Our starting design is a nanobody set against a loop-rich face of its target, an AMP-binding enzyme C-terminal domain-containing protein.

Here is the target: MTSRKKDLLIINGRNHDPQTVEWAAAEVPGLRKGNVVAFTRPGRTTEEVVIVAELRGGHAATVARQVRGHIQTKLSLPVAEVLLLVPGELPKTSSGKVRRSRTRQHYLEGTLHGGVLQAK

And here is the nanobody: EVQLVESGGGLVQAGGSLRLFCAASGFTISGHSIAWLRQAPGKRREWVALILSDGGLIYADSVKDRFTISRDNAKNTVSLQMNSLKPEDTAIYFCARYYRRRFDLWGQGTQVTVSS

Structure prediction before any mutation:
Amino acid sequence: MTSRKKDLLIINGRNHDPQTVEWAAAEVPGLRKGNVVAFTRPGRTTEEVVIVAELRGGHAATVARQVRGHIQTKLSLPVAEVLLLVPGELPKTSSGKVRRSRTRQHYLEGTLHGGVLQAK
Amino acid sequence: EVQLVESGGGLVQAGGSLRLFCAASGFTISGHSIAWLRQAPGKRREWVALILSDGGLIYADSVKDRFTISRDNAKNTVSLQMNSLKPEDTAIYFCARYYRRRFDLWGQGTQVTVSS
């Protein structure tokens, strides 16, 4: 594991490195490495995985389905929601790195809404 | 003053084609992300196509393989080529500039009506 313990995605008792999920999602055409964030939200019975990414091209719902399918196939990990944003809308550091916990905070507060191209 | 003006709307039979134009004045479109949106009677406005400042092309799946957004930097225009039109494409079509989480500049819209 390459991420700090507190950053792990714990789904059904299994640990997933969020960076591994983010890199896998970025393999889908229309996304780019470094512009994808994975985190969890409270679900009905378990925590659920959410992926937020900047969409750089393609058909929004198609890309979202491809991300969900790719992560399920490669990592056996169900994704509850894929949110695709206009480029530039992910919270980033001054050096351009995405901020996972800040993005999760904005997601839970509903403050990503204005930049959303696809929420499925 | 800064504005966007749509043109090219009209009546067309199902299966036909139509090309919309969006002319920008007071700013250069090549540095901005520009979208086409549409609003059908009694429905909420929905985006259909977006051309990013870097040239990326993004489409809603409802117009997959039928609509093409493009930019002409020399004319400072964005256009929307609409092929294989269906009655459900009937709407007022708007172009808008996307900036910082919202569409901050809108055209007045152009009506597209697709008859069966």

Every structure and outcome is computed by a model that judges the interface, not measured. Numbering runs sequentially along each chain, with no antibody scheme.

The binder's CDR2 loop lies along target residues Leu55 to Ala60, pairing backbone with backbone. Beside it, the binder's framework contributes Trp47, Asp61 and Lys64, while CDR3 reaches the target's Glu89 through Tyr98 and Arg101. Each trial makes substitutions in the best binder so far, which we call the template.

## Trial 1

We begin with Leu57→Phe and Tyr98→Phe. Leu57 shares a backbone hydrogen bond with target Gly58; Tyr98 rests against target Val86 and hydrogen-bonds to Glu89. The pair is expected to hurt badly, and the model cannot place the binder reliably. Losing the tyrosine hydroxyl may matter, though we cannot separate the two substitutions.

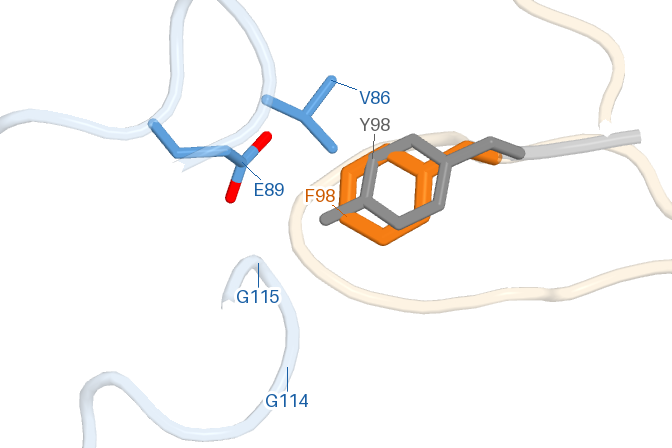
Tyr98→Phe, with the old side chain gray, the new one orange, and target Val86, Glu89, Gly114 and Gly115 blue. The close-ups each come from a single predicted structure, whose polar contacts are dashed; the text counts only contacts that most of the models share.

## Trial 2

Next come Gly31→Arg and His32→Tyr, at CDR1 positions with no steady hold on the target. These are expected to make little difference, so the template stays. Neither new side chain engages the target, which probably explains the tolerance, although binder Tyr98 picks up target Gly115.

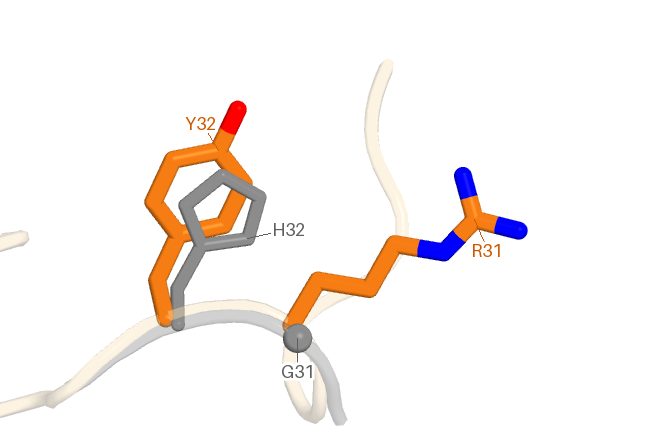
Gly31→Arg and His32→Tyr, with no target residue near enough to draw.

## Trial 3

Now take Ile58→Val and Arg101→Tyr. Ile58 nestles among target Leu55, Arg56, Gly57 and Leu117. Arg101 forms a salt bridge with target Glu89 and a hydrogen bond to the Thr111 backbone. This is expected to hurt greatly, and no dependable pose emerges. Thinner packing or the lost positive charge could be responsible.

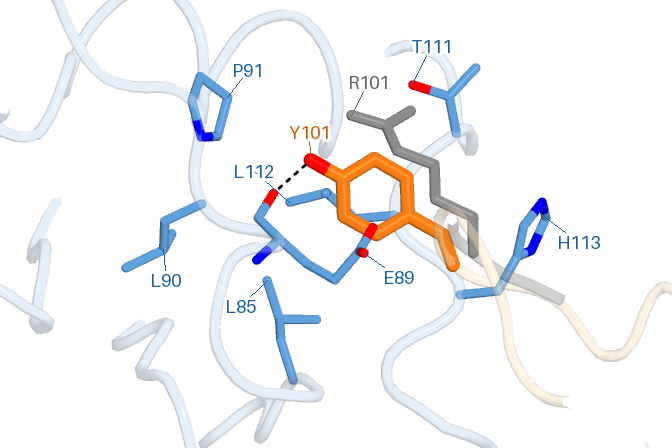
Arg101→Tyr among target residues including Glu89, Thr111 and Leu112.

## Trial 4

What about Asp54→Gly with Leu57→Pro? Asp54 makes a salt bridge to target Arg56, and Leu57 pairs with target Gly58. The substitutions are expected to hurt severely, leaving the binder's position uncertain. Glycine has no charge, and proline restricts the backbone and lacks an amide hydrogen, so both contacts may suffer.

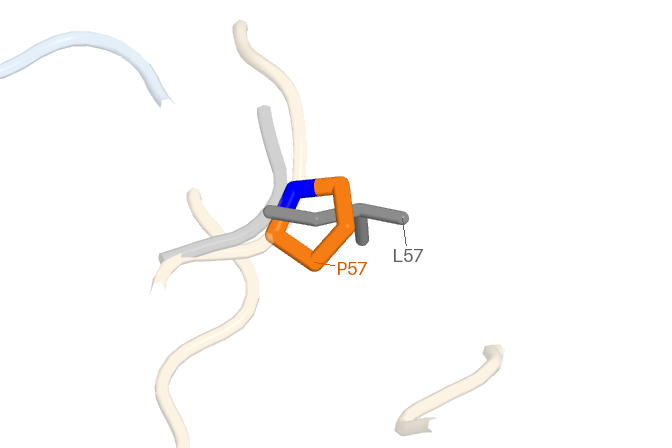
Leu57→Pro laid onto the template's pose, with no target residue close enough to show.

## Trial 5

Here Tyr59→Val accompanies Arg101→Tyr. Tyr59 leans on target His59 and bonds through its backbone to Gly58 and Ala60, while Arg101 pairs with target Glu89. We expect this to hurt a great deal. The model finds no convincing arrangement, perhaps because valine covers less of the histidine and tyrosine cannot replace a salt bridge.

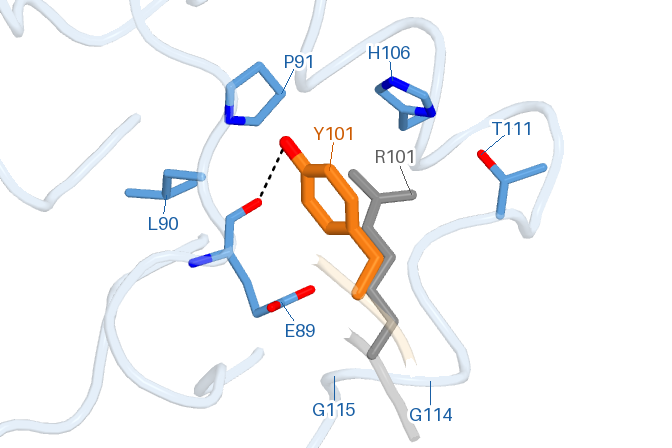
Arg101→Tyr near target residues including Glu89, His106 and Thr111.

## Trial 6

Consider Leu50→Arg and Arg101→Ser. Leu50 just grazes target Val86 and Leu117; Arg101 reaches target Glu89 and Thr111. Together they are expected to hurt sharply, and the pose becomes unreliable. Plausibly, a charge is unwelcome beside those nonpolar residues and missed beside the glutamate.

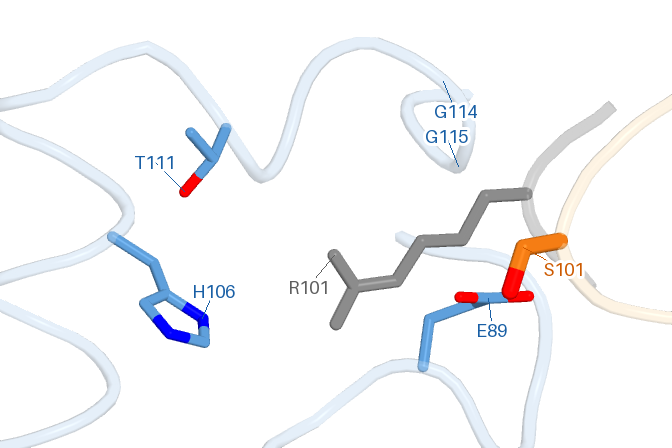
Arg101→Ser laid onto the template's pose, with target residues including Glu89 and Thr111.

## Trial 7

Leu50→Gly and Leu52→Phe shrink one side chain and enlarge another. Leu50 brushes target Val86 and Leu117, and Leu52 sits against target Arg56 and Pro87. The exchange is expected to hurt heavily. Without a trustworthy pose, we can only suggest that glycine loosens the strand or the ring crowds its neighbours.

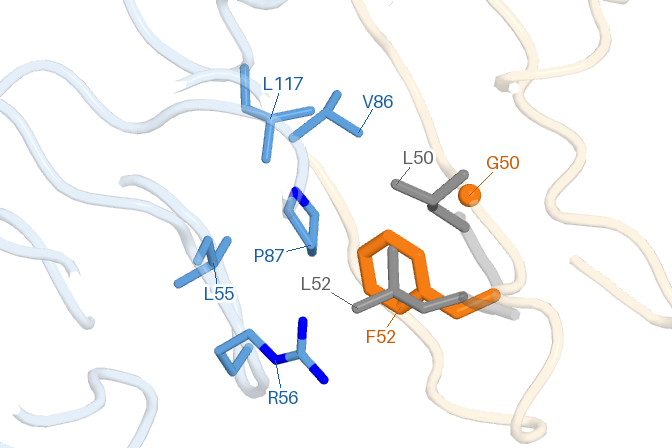
Leu52→Phe and Leu50→Gly beside target Leu55, Arg56, Val86, Pro87 and Leu117.

## Trial 8

With Asp54→Val and Tyr98→Gly, we alter the partner of target Arg56 and the ring against target Val86 and Glu89. This combination is expected to hurt badly, and the binder has no clear placement. Removing a salt bridge and an aromatic contact together probably weakens two parts of the interface.

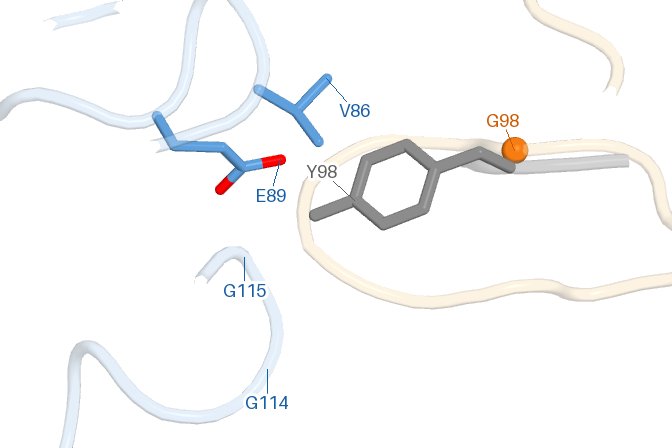
Tyr98→Gly laid onto the template's pose, with target Val86, Glu89, Gly114 and Gly115.

## Trial 9

Leu57→Ser and Tyr98→Ser put small polar groups at positions that meet target Gly58 and target Val86 and Glu89, respectively. The serines are expected to hurt greatly, with the docking left in doubt. Serine has a hydroxyl, but likely lacks the reach and surface to stand in for tyrosine.

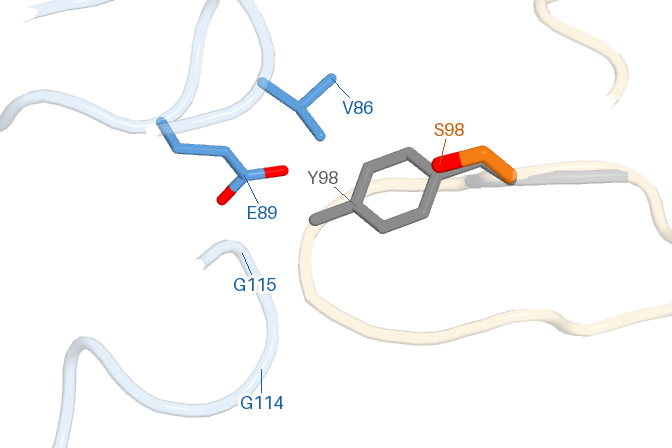
Tyr98→Ser laid onto the template's pose, with target Val86, Glu89, Gly114 and Gly115.

## Trial 10

Now we have Ser33→His and Asp54→Glu. Ser33, in CDR1, has no regular target partner, while Asp54 pairs with target Arg56. These are expected to help, and both enter the template. His33 lightly meets target Val86 and Pro87, Glu54 keeps the salt bridge, and binder Asp61 gains contact with target His59. Extra reach with the charge preserved may be the benefit, but neither substitution is tested alone.

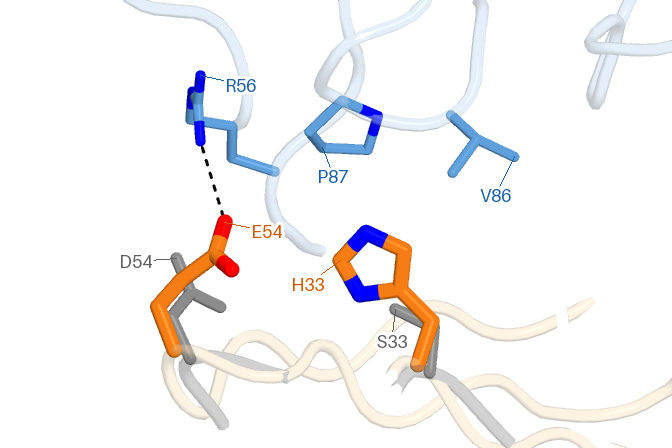
Asp54→Glu and Ser33→His with target Arg56, Val86 and Pro87.

## Trial 11

Next are His33→Ile and Leu57→Tyr. His33 skims target Val86 and Pro87, and Leu57 holds the backbone of target Gly58. The pair is expected to hurt severely. Yet both new residues keep those same interactions, so the contacts do not explain the drop.

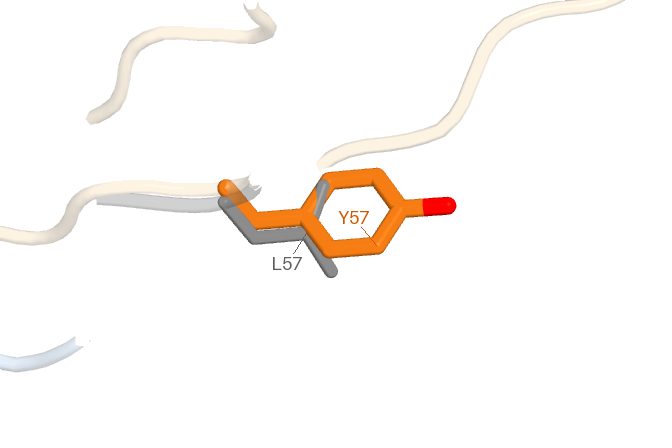
Leu57→Tyr, with no target residue within drawing range.

## Trial 12

In CDR3, we try Tyr99→Leu and Arg102→Glu. Tyr99 has no consistent target contact, and Arg102 only brushes target Gly114. This is expected to help, and the template takes both. The contacts stay the same and offer no explanation; a change in loop shape or electrostatics is possible.

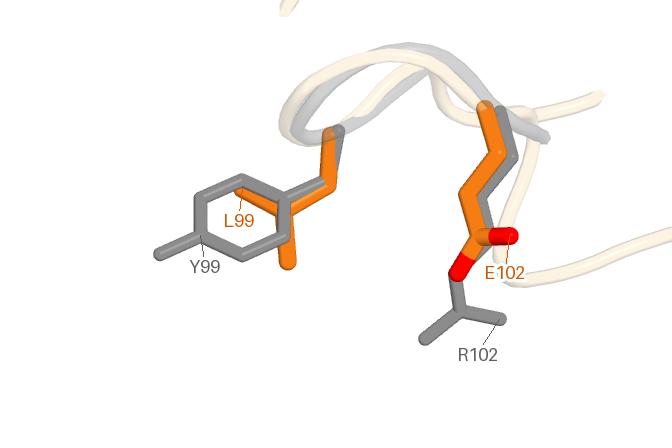
Arg102→Glu and Tyr99→Leu, with no target residue near enough to draw.

## Trial 13

Take Ile58→Val with Tyr98→Gln. Ile58 lies against target Leu55, Arg56, Gly57 and Leu117. Tyr98 now touches target Val86, Glu89 and Gly115, hydrogen-bonding to Glu89 and the Gly114 backbone. We expect the substitutions to hurt heavily, and no reliable pose remains. Both reduce nonpolar surface, which may loosen the fit.

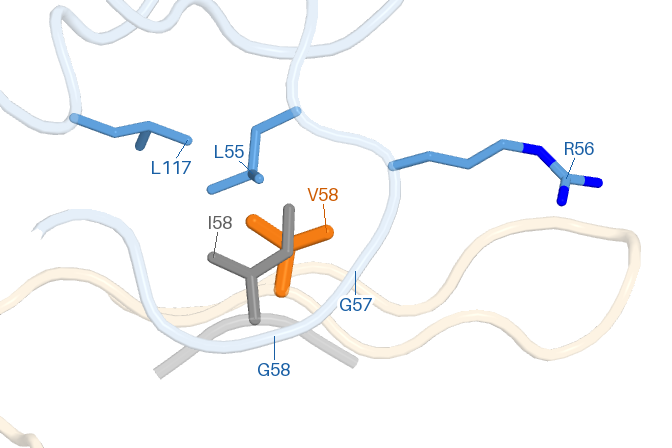
Ile58→Val with target Leu55, Arg56, Gly57, Gly58 and Leu117.

## Trial 14

How about Leu50→Val and Tyr59→Met? In this template Leu50 rests against target Leu117, and Tyr59 runs along target Gly58, His59 and Ala60. They are expected to hurt a great deal. Met59 preserves tyrosine's contacts, but Val50 scarcely reaches Leu117. Binder Ile58 also loses target Arg56, and binder Asp61 loses target His59, suggesting a wider slackening.

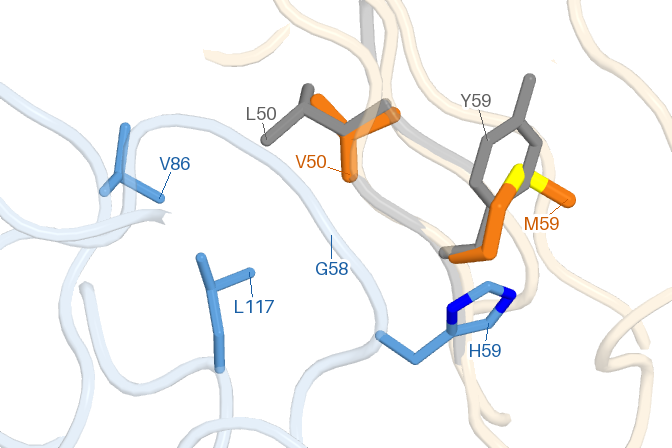
Tyr59→Met and Leu50→Val with target Gly58, His59, Val86 and Leu117.

## Trial 15

Glu54→Asn and Tyr59→Arg replace the acid paired with target Arg56 and the ring against target His59. These changes are expected to hurt sharply, and the model cannot settle on a placement. Removing an acid and adding a base probably suits this arginine-bearing target loop poorly.

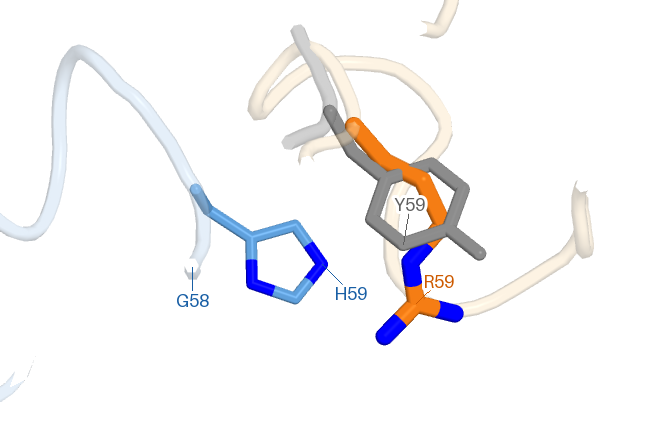
Tyr59→Arg laid onto the template's pose, beside target Gly58 and His59.

## Trial 16

Now consider Ile29→Val in CDR1 and Leu99→Arg in CDR3, where neither old residue steadily touches the target. The pair is expected to help, and both are kept. The new residues make no steady contact either. Elsewhere, binder Trp47 meets target Val116 and moves its hydrogen bond from the Leu117 backbone to that of Val116, which binder Tyr98 also bonds. Binder Leu50 and Asp61 lose their packing with target Leu117 and His59, respectively. Any benefit therefore seems indirect.

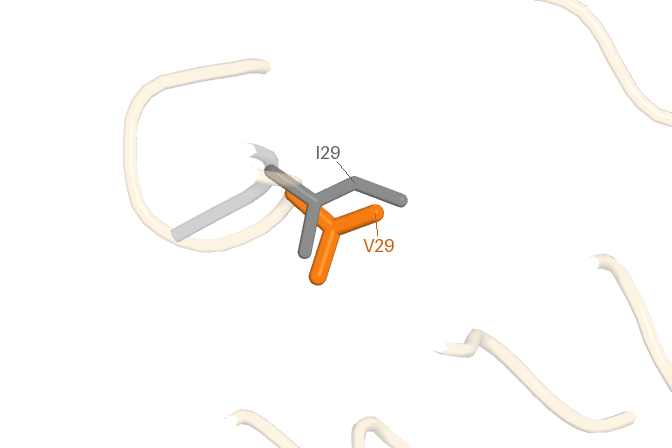
Ile29→Val, with no target residue close enough to show.

## What the target asks for

That template is our overall best, predicted to be far better than the start. It carries Ile29→Val, Ser33→His, Asp54→Glu, Tyr99→Arg and Arg102→Glu.

Here is its sequence: EVQLVESGGGLVQAGGSLRLFCAASGFTVSGHHIAWLRQAPGKRREWVALILSEGGLIYADSVKDRFTISRDNAKNTVSLQMNSLKPEDTAIYFCARYRRREFDLWGQGTQVTVSS

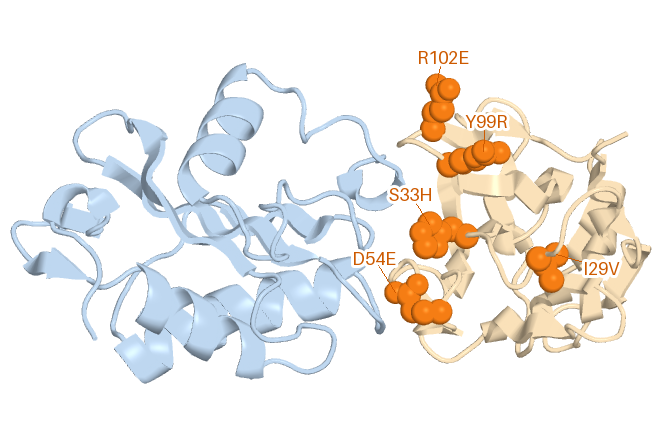
The whole final complex, with the target pale blue, the binder pale orange and side chains that differ from the start as orange spheres.

The predictions favor a binder whose residues 57 and 59 pair with the target backbone at Gly58 and Ala60, with an acid at 54 facing target Arg56. Around them, they favor keeping the nonpolar shapes of Leu50, Leu52, Leu57 and Ile58 and the ring of Tyr59. Target Glu89 appears to want the hydroxyl-bearing ring of binder Tyr98, with Arg101 alongside, although that arginine ends up touching it without a salt bridge.

In the final model, binder His33 covers target Val86, and binder Trp47, Tyr98 and Phe103 gather around target Val116. Binder Asp61 bonds to target Thr62 and Arg65, though no trial tests the framework contacts.

Since substitutions come in pairs, lessons about single positions remain inferences. Still, the predictions argue against removing the charges at binder positions 54 and 101 or resizing the packed side chains, even modestly. They favor preserving that central chemistry while varying the edges of CDR1 and CDR3.